User: The target is a bacterial transcriptional regulator.

Target sequence: MKRDSRLSITLHALLHMAERETITSEELAACLSTNPVVVRRTMAGLREAGLVRSERGHGGGWSLVRDLATISLADVHAALGEPAVFAIGNRTEAPGCVVEQAVNAAMDGALRDAEALLMQRLERISLADLSNDFQRRIAIRRQQMKEQNHGG

Starting minibinder: GEERRRREIVEALRREYAGLSSDEAIVRMVALDLETKERLERPEPMDPEDYEALKLFYETFSFFFARYLKAAAAEEARRAR

Structure prediction before any mutation:
Amino acid sequence: MKRDSRLSITLHALLHMAERETITSEELAACLSTNPVVVRRTMAGLREAGLVRSERGHGGGWSLVRDLATISLADVHAALGEPAVFAIGNRTEAPGCVVEQAVNAAMDGALRDAEALLMQRLERISLADLSNDFQRRIAIRRQQMKEQNHGG
Amino acid sequence: GEERRRREIVEALRREYAGLSSDEAIVRMVALDLETKERLERPEPMDPEDYEALKLFYETFSFFFARYLKAAAAEEARRAR
């Protein structure tokens, strides 16, 4: 069973929805190796952020509101509640958080600058960019596996 | 020791992201950051040695990613000139 971050689960869900007109919470849960309750909660957050909508009628489920090319990774990050990356200087995390301890004051300046650069970049990366990158990686991995099988 | 393991981590990260566009690499690094942080914060039992290894990985990865972002920004600035 894969362990995926909320970002990874969300990205896979959105990319699956782009391949289909609609997809149910049950179908997404199966694809993501999670349960429909988690999926419905996640989709509700994405709906509130304006990225997906609930479908009614035959089939039911979820669909994208906008073209993948118009949805930035910054939009997805915001929809997830702006989870901290690097966890630098984040005082809203629970006391004793291991991530906070691992990246605390001795590292602040460089990592804070890096966080700013990251946020600027997320505004320019679209889900369409991710879909293209994902397809390229799958093709490369399949080629490597074919070469290893012949060498085996 | 610990310094050797950090160097091994950096070398593996370099290989992992070699040949990717900066957009591709950054997206994957964000996903890895969030996944690793979530694993470190999860209440599930973890072997203490595995926990310390994951913590060392996350610290090392964070600096690698920060340097990667700085280099990518500098390269972008050169092209825009």
């Amino acid at each position: 069973m894969k362990r995926d971050s909320r970002l990874s689960i969300t990205l896979h869900a959105l990319l699956h929805m782009a391949e289909r007109e609609t997809i149910t919470s049950e179908e997404l849960a199966a694809c993501l190796s999670t349960n429909p309750v988690v999926v419905r909660r996640t989709m509700a957050g994405l709906r509130e952020a304006g990225l997906v909508r609930s479908e009614r009628g035959h089939g039911g489920g979820w669909s994208l509101v906008r073209d993948l090319a118009t949805i930035s990774l910054a939009d997805v990050h915001a929809a997830l509640g702006e989870p901290a990356v690097f966890a630098i200087g984040n005082r809203t995390e629970a006391p004793g958080c291991v991530v906070e301890q691992a990246v605390n004051a001795a590292m602040d300046g460089a990592l804070r600058d890096a966080e700013a650069l990251l946020m600027q970049r997320l505004e320019r990366i679209s889900l369409a960019d991710l879909s293209n990158d994902f397809q390229r990686r799958i093709a490369i991995r399949r080629q490597q596996m074919k070469e290893q099988n012949h060498g085996g | 020791g610990e310094e050797r393991r950090r160097r091994e981590i950096v070398e593996a990260l370099r290989r992992e992201y070699a040949g990717l566009s900066s957009d591709e690499a950054i997206v994957r690094m964000v996903a890895l950051d969030l996944e690793t942080k979530e694993r470190l914060e999860r209440p599930e039992p973890m072997d203490p040695e595995d926990y310390e290894a994951l913590k060392l990985f996350y610290e090392t990865f964070s600096f690698f990613f920060a340097r990667y972002l700085k280099a990518a920004a500098a390269e972008e600035a050169r092209r825009a000139r």

Reply: Every structure and binding outcome discussed here is computed rather than measured.

User: Does the binder's p.Arg42Glu + p.Glu59Phe + p.Leu69Asp variant still hold onto the target as well as before?

Reply: No, it is predicted to hold on far less well, with no reliable pose. Binder Arg42 and Glu59 have no steady contacts, whereas Leu69 in helix 3 nestles against target Phe86, Ala114, Leu117 and Leu118. Putting a charge into that hydrophobic patch is the likeliest cause.

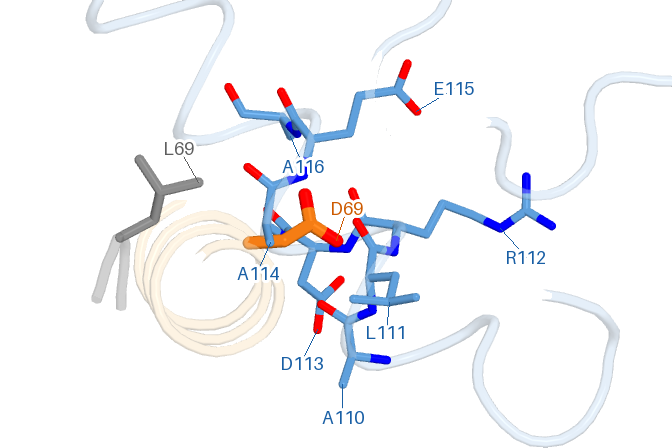
The p.Leu69Asp substitution is laid onto the earlier pose near target Leu111 and Ala114, with the old side chain gray, the new orange and target residues blue. In every panel, a dashed line is a polar contact in that particular model; the text counts only contacts that most of the models share.

User: Could you tell me whether p.Glu24Asp + p.Ala66Leu improves affinity?

Reply: No, predicted affinity drops sharply. Binder position 24, in helix 2, stays negative beside target Asp133. In helix 3, Ala66 grazes target Phe86, Leu111 and Ala114, while leucine presses on Leu111. The binder shifts, perhaps from crowding, and its Phe63 and Ala73 leave target Met107 and Leu117, respectively.

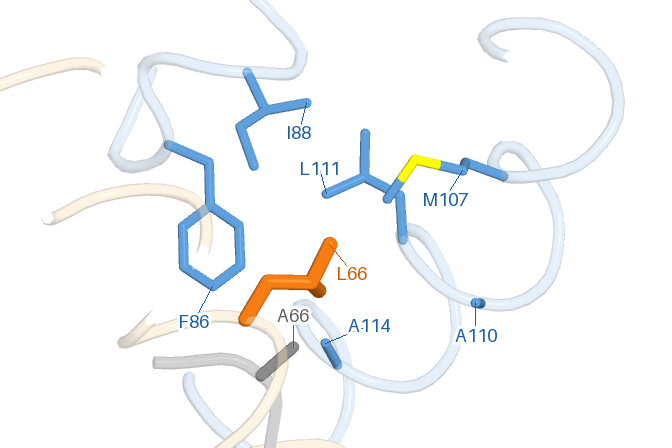
Target Phe86, Leu111 and Ala114 surround p.Ala66Leu.

User: Is p.Ile26Trp + p.Glu41Met neutral as far as binding goes?

Reply: No, it is predicted to be highly detrimental, leaving the binder's placement uncertain. In binder helix 2, Ile26 rests against target Arg121, while Glu41 has no lasting partner. Tryptophan may be too large at 26, though its effect is not isolated.

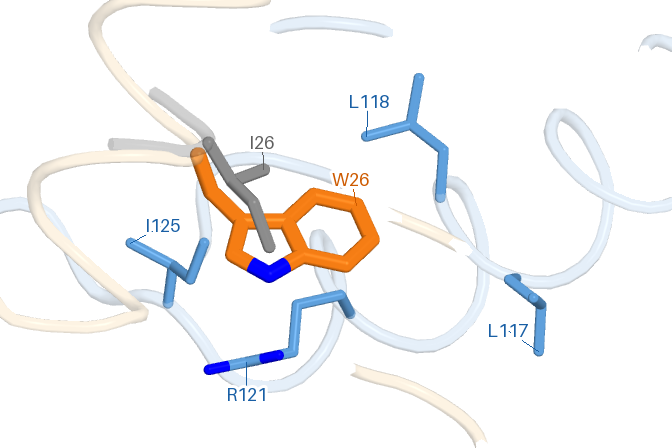
The p.Ile26Trp substitution is overlaid on the earlier pose near target Arg121 and Ile125.

User: Does p.Glu35Gln + p.Lys37Phe hold on as well as before?

Reply: No, its modelled hold is much weaker, and no dependable pose emerges. In binder helix 2, Glu35 only skims target Arg3 and Ser5, but Lys37 hydrogen-bonds to the backbone of target Ala84. A bulky ring unable to make that bond may fit poorly there.

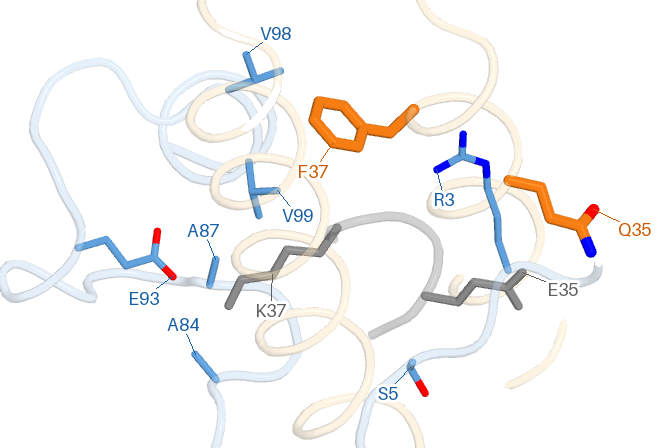
Both p.Lys37Phe and p.Glu35Gln are laid onto the earlier pose, with target Arg3, Ser5 and Ala84.

User: Does p.Arg28Glu + p.Leu69Arg improve affinity?

Reply: No, computed affinity falls steeply, without a convincing pose. Reversing binder Arg28 in helix 2 should ease repulsion from target Arg137, so suspicion falls on position 69, where a charge again replaces a leucine facing hydrophobic residues.

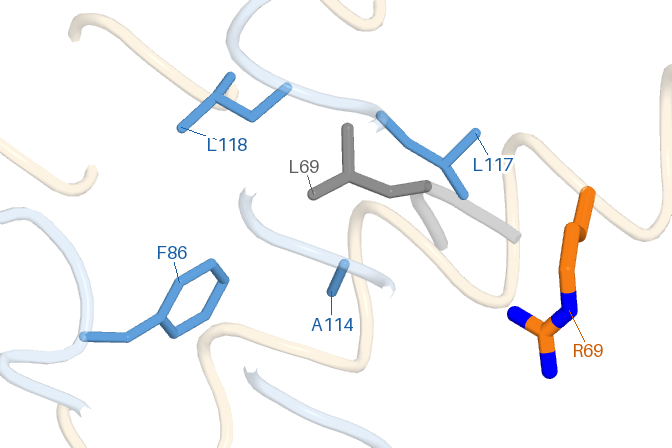
The p.Leu69Arg substitution is overlaid on the earlier pose beside target Phe86, Leu117 and Leu118.

User: Is p.Ala31Val + p.Ala66Leu a neutral change?

Reply: No, it is modelled as detrimental. Both binder alanines make only glancing contact, whereas Val31 in helix 2 meets target Leu7, and Leu66 meets target Ala110 and Ala114. Added packing does not explain the decline, though both Leu66 variants fare worse, suggesting limited room there.

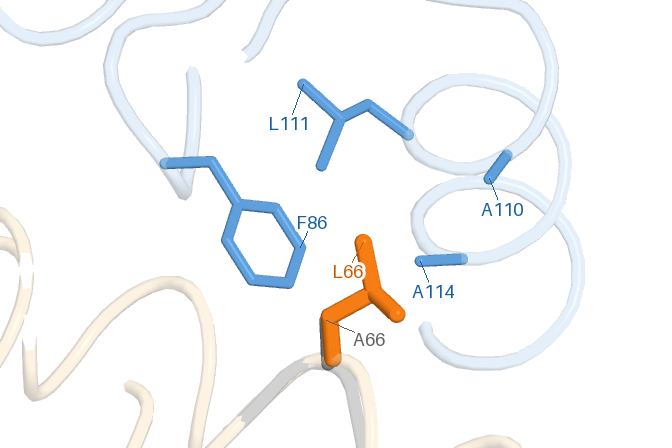
Here p.Ala66Leu appears with target Ala110 and Ala114.

User: Does p.Pro45Glu + p.Lys70Tyr still hold onto the target as well?

Reply: Yes, and it is predicted to hold even better, becoming the current lead. Binder Lys70 in helix 3 just brushes target Leu117; tyrosine lies against Ala114 and Leu117 and hydrogen-bonds to the Ala110 backbone. Binder loop position 45 has no steady contact either way, so tyrosine is the likelier contributor. Binder Lys37 and Ser62 also gain bonds to the target backbone at Phe86 and Ala87, respectively, although Leu69 leaves target Phe86.

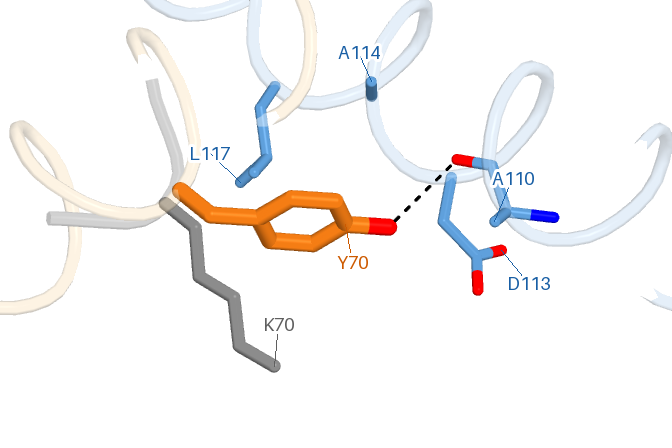
Target Ala110, Ala114 and Leu117 are shown around p.Lys70Tyr.

User: Does adding p.Ser21Asp + p.Ala31Leu + p.Lys37Ile to that lead improve affinity?

Reply: No, predicted affinity drops greatly. Binder loop position 21 stays unengaged. Leu31 reaches target Leu11, Leu130 and Phe134, while Ile37 forfeits lysine's bonds to target Ala84 and Phe86. The pose shifts, separating binder Val30 from target Leu7 and breaking hydrogen bonds from binder Tyr58 and Ser62. Leucine may gain its contacts by displacing the binder.

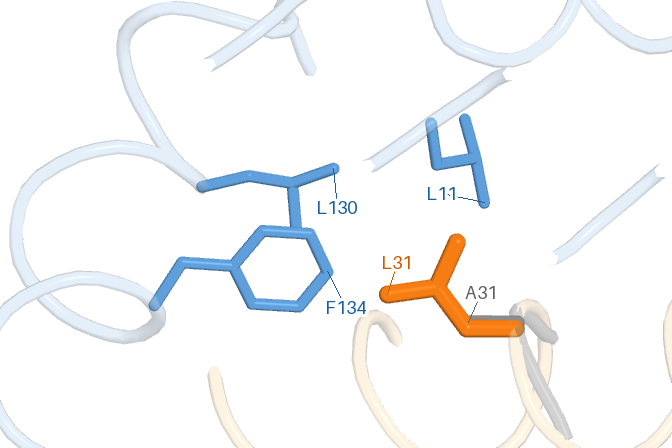
The old binder is laid onto the new pose to show p.Ala31Leu near target Leu11, Leu130 and Phe134.

User: Is p.Lys37Met + p.Tyr70Ile neutral for binding?

Reply: No, it is predicted to be very detrimental, and the binder sits differently. Its Met37 now touches target Ser5, and its Ile70 touches target Ala110. Neither side chain can donate its predecessor's hydrogen bonds to the target backbone, which may contribute.

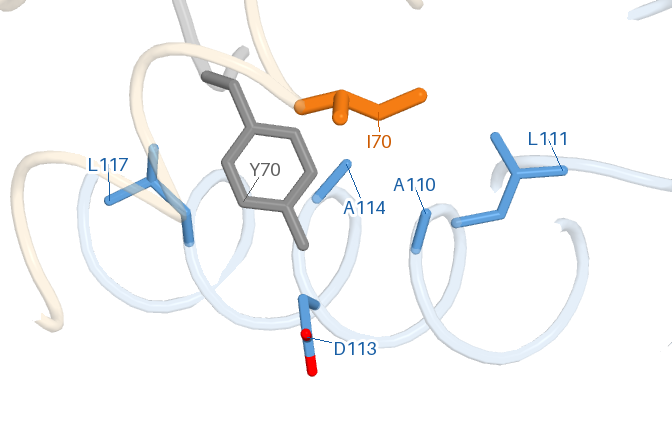
The p.Tyr70Ile substitution appears beside target Ala110, Ala114 and Leu117.

User: Does p.Val30Trp + p.Ala31Thr + p.Asp33Ala hold on as well as the current lead?

Reply: Yes, and better still in the prediction, so it becomes the current lead. In binder helix 2, Val30 contacts target Leu7 and Leu118. Tryptophan keeps those, adds Leu73, His77 and Leu122, and hydrogen-bonds to His77. Binder Thr31 settles against target Leu7, and binder Leu34 gains target His77 and Val85.

In exchange, binder Ala33 only grazes target Val85 and lacks aspartate's bond to the Phe86 backbone. Binder Lys37 trades its hydrogen bonds for packing against target Ala84, and Tyr70 leaves target Ala114. Filling a largely hydrophobic pocket plausibly outweighs these losses, though no substitution is tested alone.

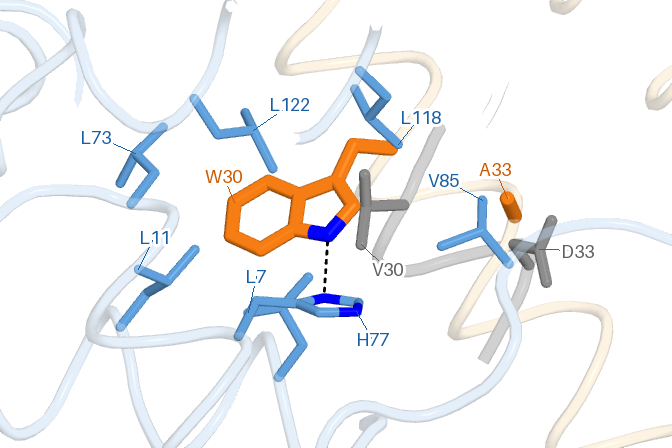
Both p.Val30Trp and p.Asp33Ala are shown with target Leu7, Leu73, His77, Val85 and Leu122.

User: Can you tell me whether p.Val27Arg + p.Glu45Gly + p.Leu69Phe improves affinity?

Reply: No, modelled affinity drops. In binder helix 2, Arg27 keeps valine's contacts with target Leu73 and Leu130 but loses Ile125, and pairs with Asp133 near the like-charged Arg137. Gly45 removes the salt bridge that this lead's Glu45 makes with target Arg3, and Phe69 loses target Ala114. Binder Asp23 also stops pairing with target Arg121, so the cost may be shared.

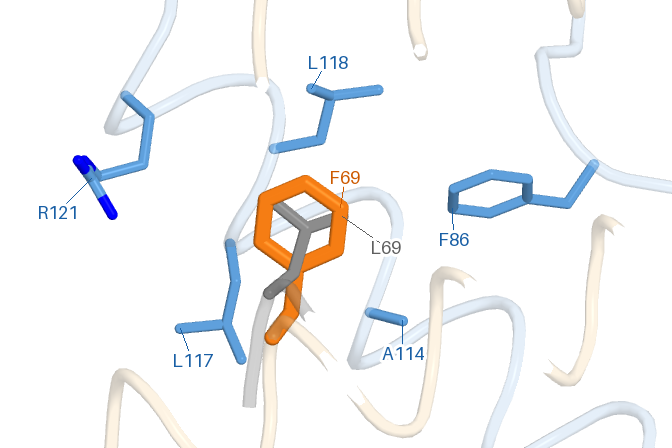
Target Phe86, Ala114, Leu117 and Leu118 surround p.Leu69Phe.

User: Is p.Glu35Trp + p.Glu76Leu a neutral change?

Reply: Yes, it is predicted to be about neutral, and the current lead stays. Binder Trp35 remains against target Ser5, exchanging glutamate's salt bridge with Lys2 for a bond to the Arg3 backbone. In binder helix 3, Leu76 gives up the salt bridge with target Arg124. These charge pairs appear dispensable.

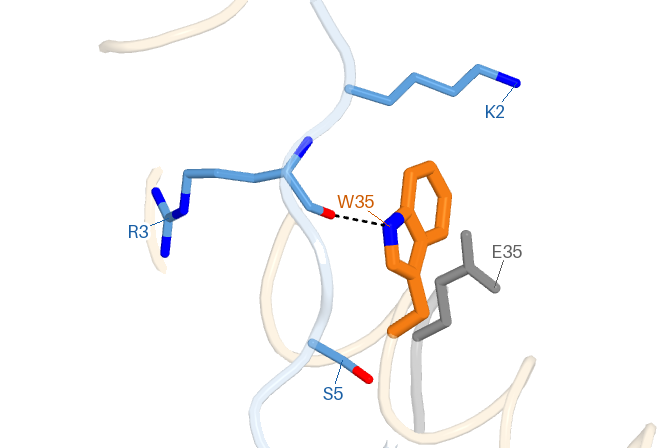
The p.Glu35Trp substitution is shown with target Lys2, Arg3 and Ser5.

User: Does p.Glu45Trp + p.Tyr70Asn still hold on as well?

Reply: Yes, about as well by prediction, though it is not carried forward. Binder Trp45 loses the pairing with target Arg3. Asn70 lacks tyrosine's bond to target Ala110 and only skims Ala114 and Leu117. The contacts do not explain this tolerance, but this lead seems to need neither Glu45 nor Tyr70.

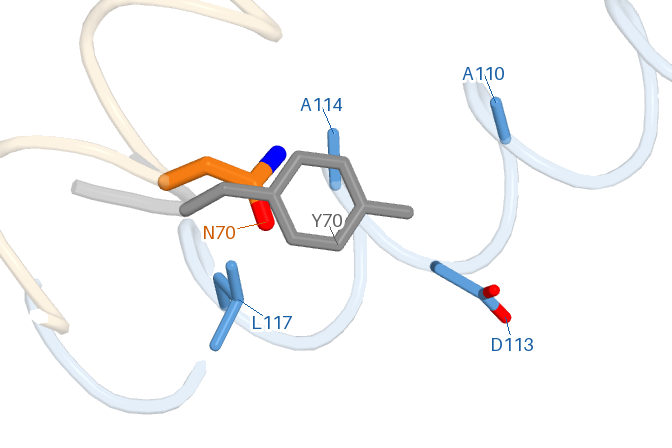
Target Ala110, Ala114 and Leu117 are drawn around p.Tyr70Asn.

User: Does p.Ser22Ala + p.Phe63Leu improve affinity?

Reply: No, computed affinity is roughly steady, leaving the lead unchanged. In binder helix 2, Ala22 loses serine's hydrogen bond to target Arg121. In helix 3, Leu63 rests on target Met107, which Phe63 now scarcely reaches. These changes may be minor or may cancel.

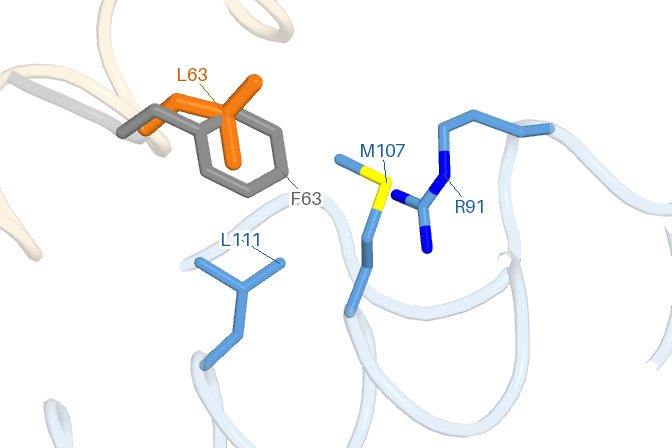
The p.Phe63Leu substitution appears near target Met107 and Leu111.

User: Is p.Glu35Ser + p.Lys37Gly + p.Glu76Asp neutral for binding?

Reply: Yes, essentially neutral in the prediction, so the lead stands. Binder Ser35 loses target Lys2, and Gly37 loses target Ala84, while Asp76 pairs with target Arg121 as well as Arg124. Lys37, already without its hydrogen bonds in this lead, appears replaceable here.

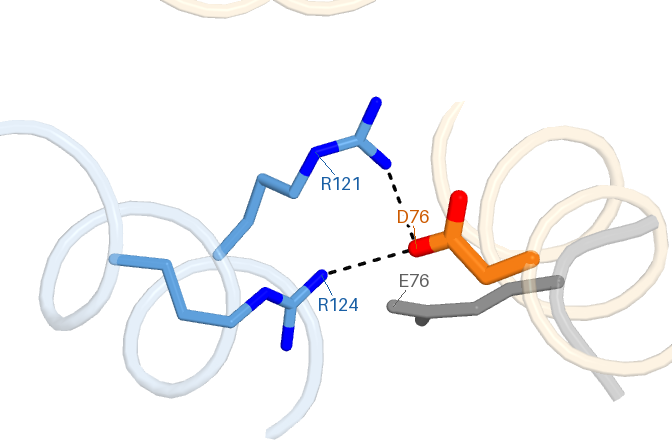
Target Arg121 and Arg124 are shown beside p.Glu76Asp.

User: Does p.Leu34Phe + p.Glu38Tyr + p.Tyr70Leu hold on as well as before?

Reply: No, it is expected to hold on less well. In binder helix 2, Phe34 keeps target Leu7, His77 and Pro83 but loses Val85. Tyr38 moves to target Arg3 and Asp4, abandoning glutamate's contacts with Ser5 and Arg6, including a backbone hydrogen bond. Leu70 retains target Leu117 without the Ala110 bond. Binder Trp30 also loses target Leu118, so the larger rings may disturb nearby packing.

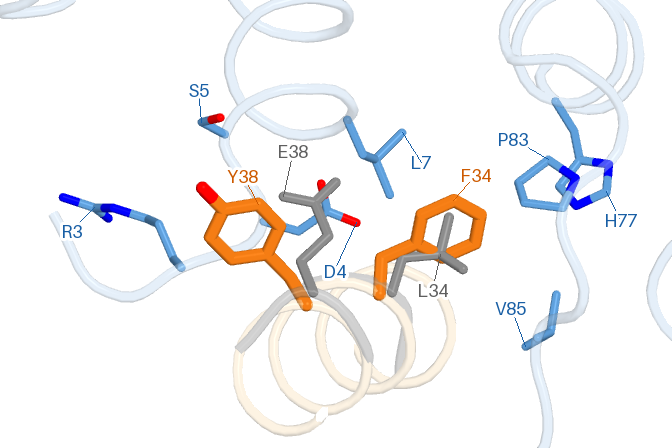
Both p.Leu34Phe and p.Glu38Tyr appear with target Arg3, Asp4, Leu7, His77 and Val85.

User: Which design is best overall?

Reply: The lead carrying p.Val30Trp + p.Ala31Thr + p.Asp33Ala + p.Pro45Glu + p.Lys70Tyr is predicted to bind far better than the start, with a confidently modelled interface.

Final sequence: GEERRRREIVEALRREYAGLSSDEAIVRMWTLALETKERLERPEEMDPEDYEALKLFYETFSFFFARYLYAAAAEEARRAR

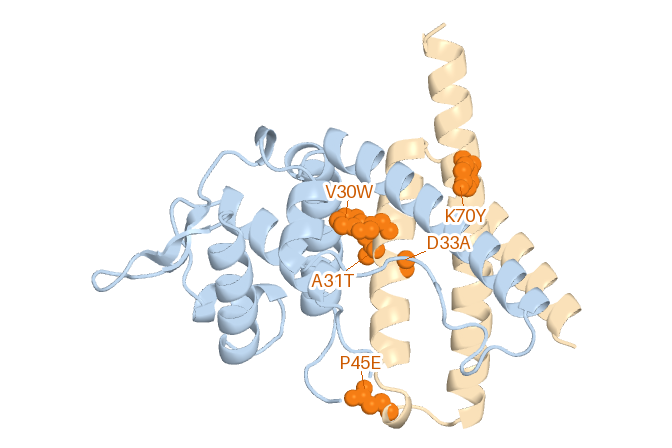
The whole complex shows the target in pale blue and the binder in pale orange, with side chains that differ from the start as orange spheres.

User: What does this target want from a binder?

Reply: The predictions favor a closely fitted hydrophobic face on binder helices 2 and 3. Position 30 suits a large aromatic that fills the leucine-lined pocket and hydrogen-bonds to target His77, alongside small residues at 31 and 33. Aliphatic side chains suit binder positions 27, 34 and 69, with Leu69 and Phe65 covering target Phe86 and Leu118. Around this core, binder Asp23 pairs with target Arg121, and binder Glu38, Tyr58 and Ser62 bond to the target backbone. Binder positions 22, 35, 45, 63 and 76 tolerate change, and 70 accepts tyrosine or asparagine.

The predictions disfavor charge at binder position 69, extra bulk at 26 or 66, leucine at 31 and large hydrophobic residues at 37, although each caution is inferred from variants with several substitutions.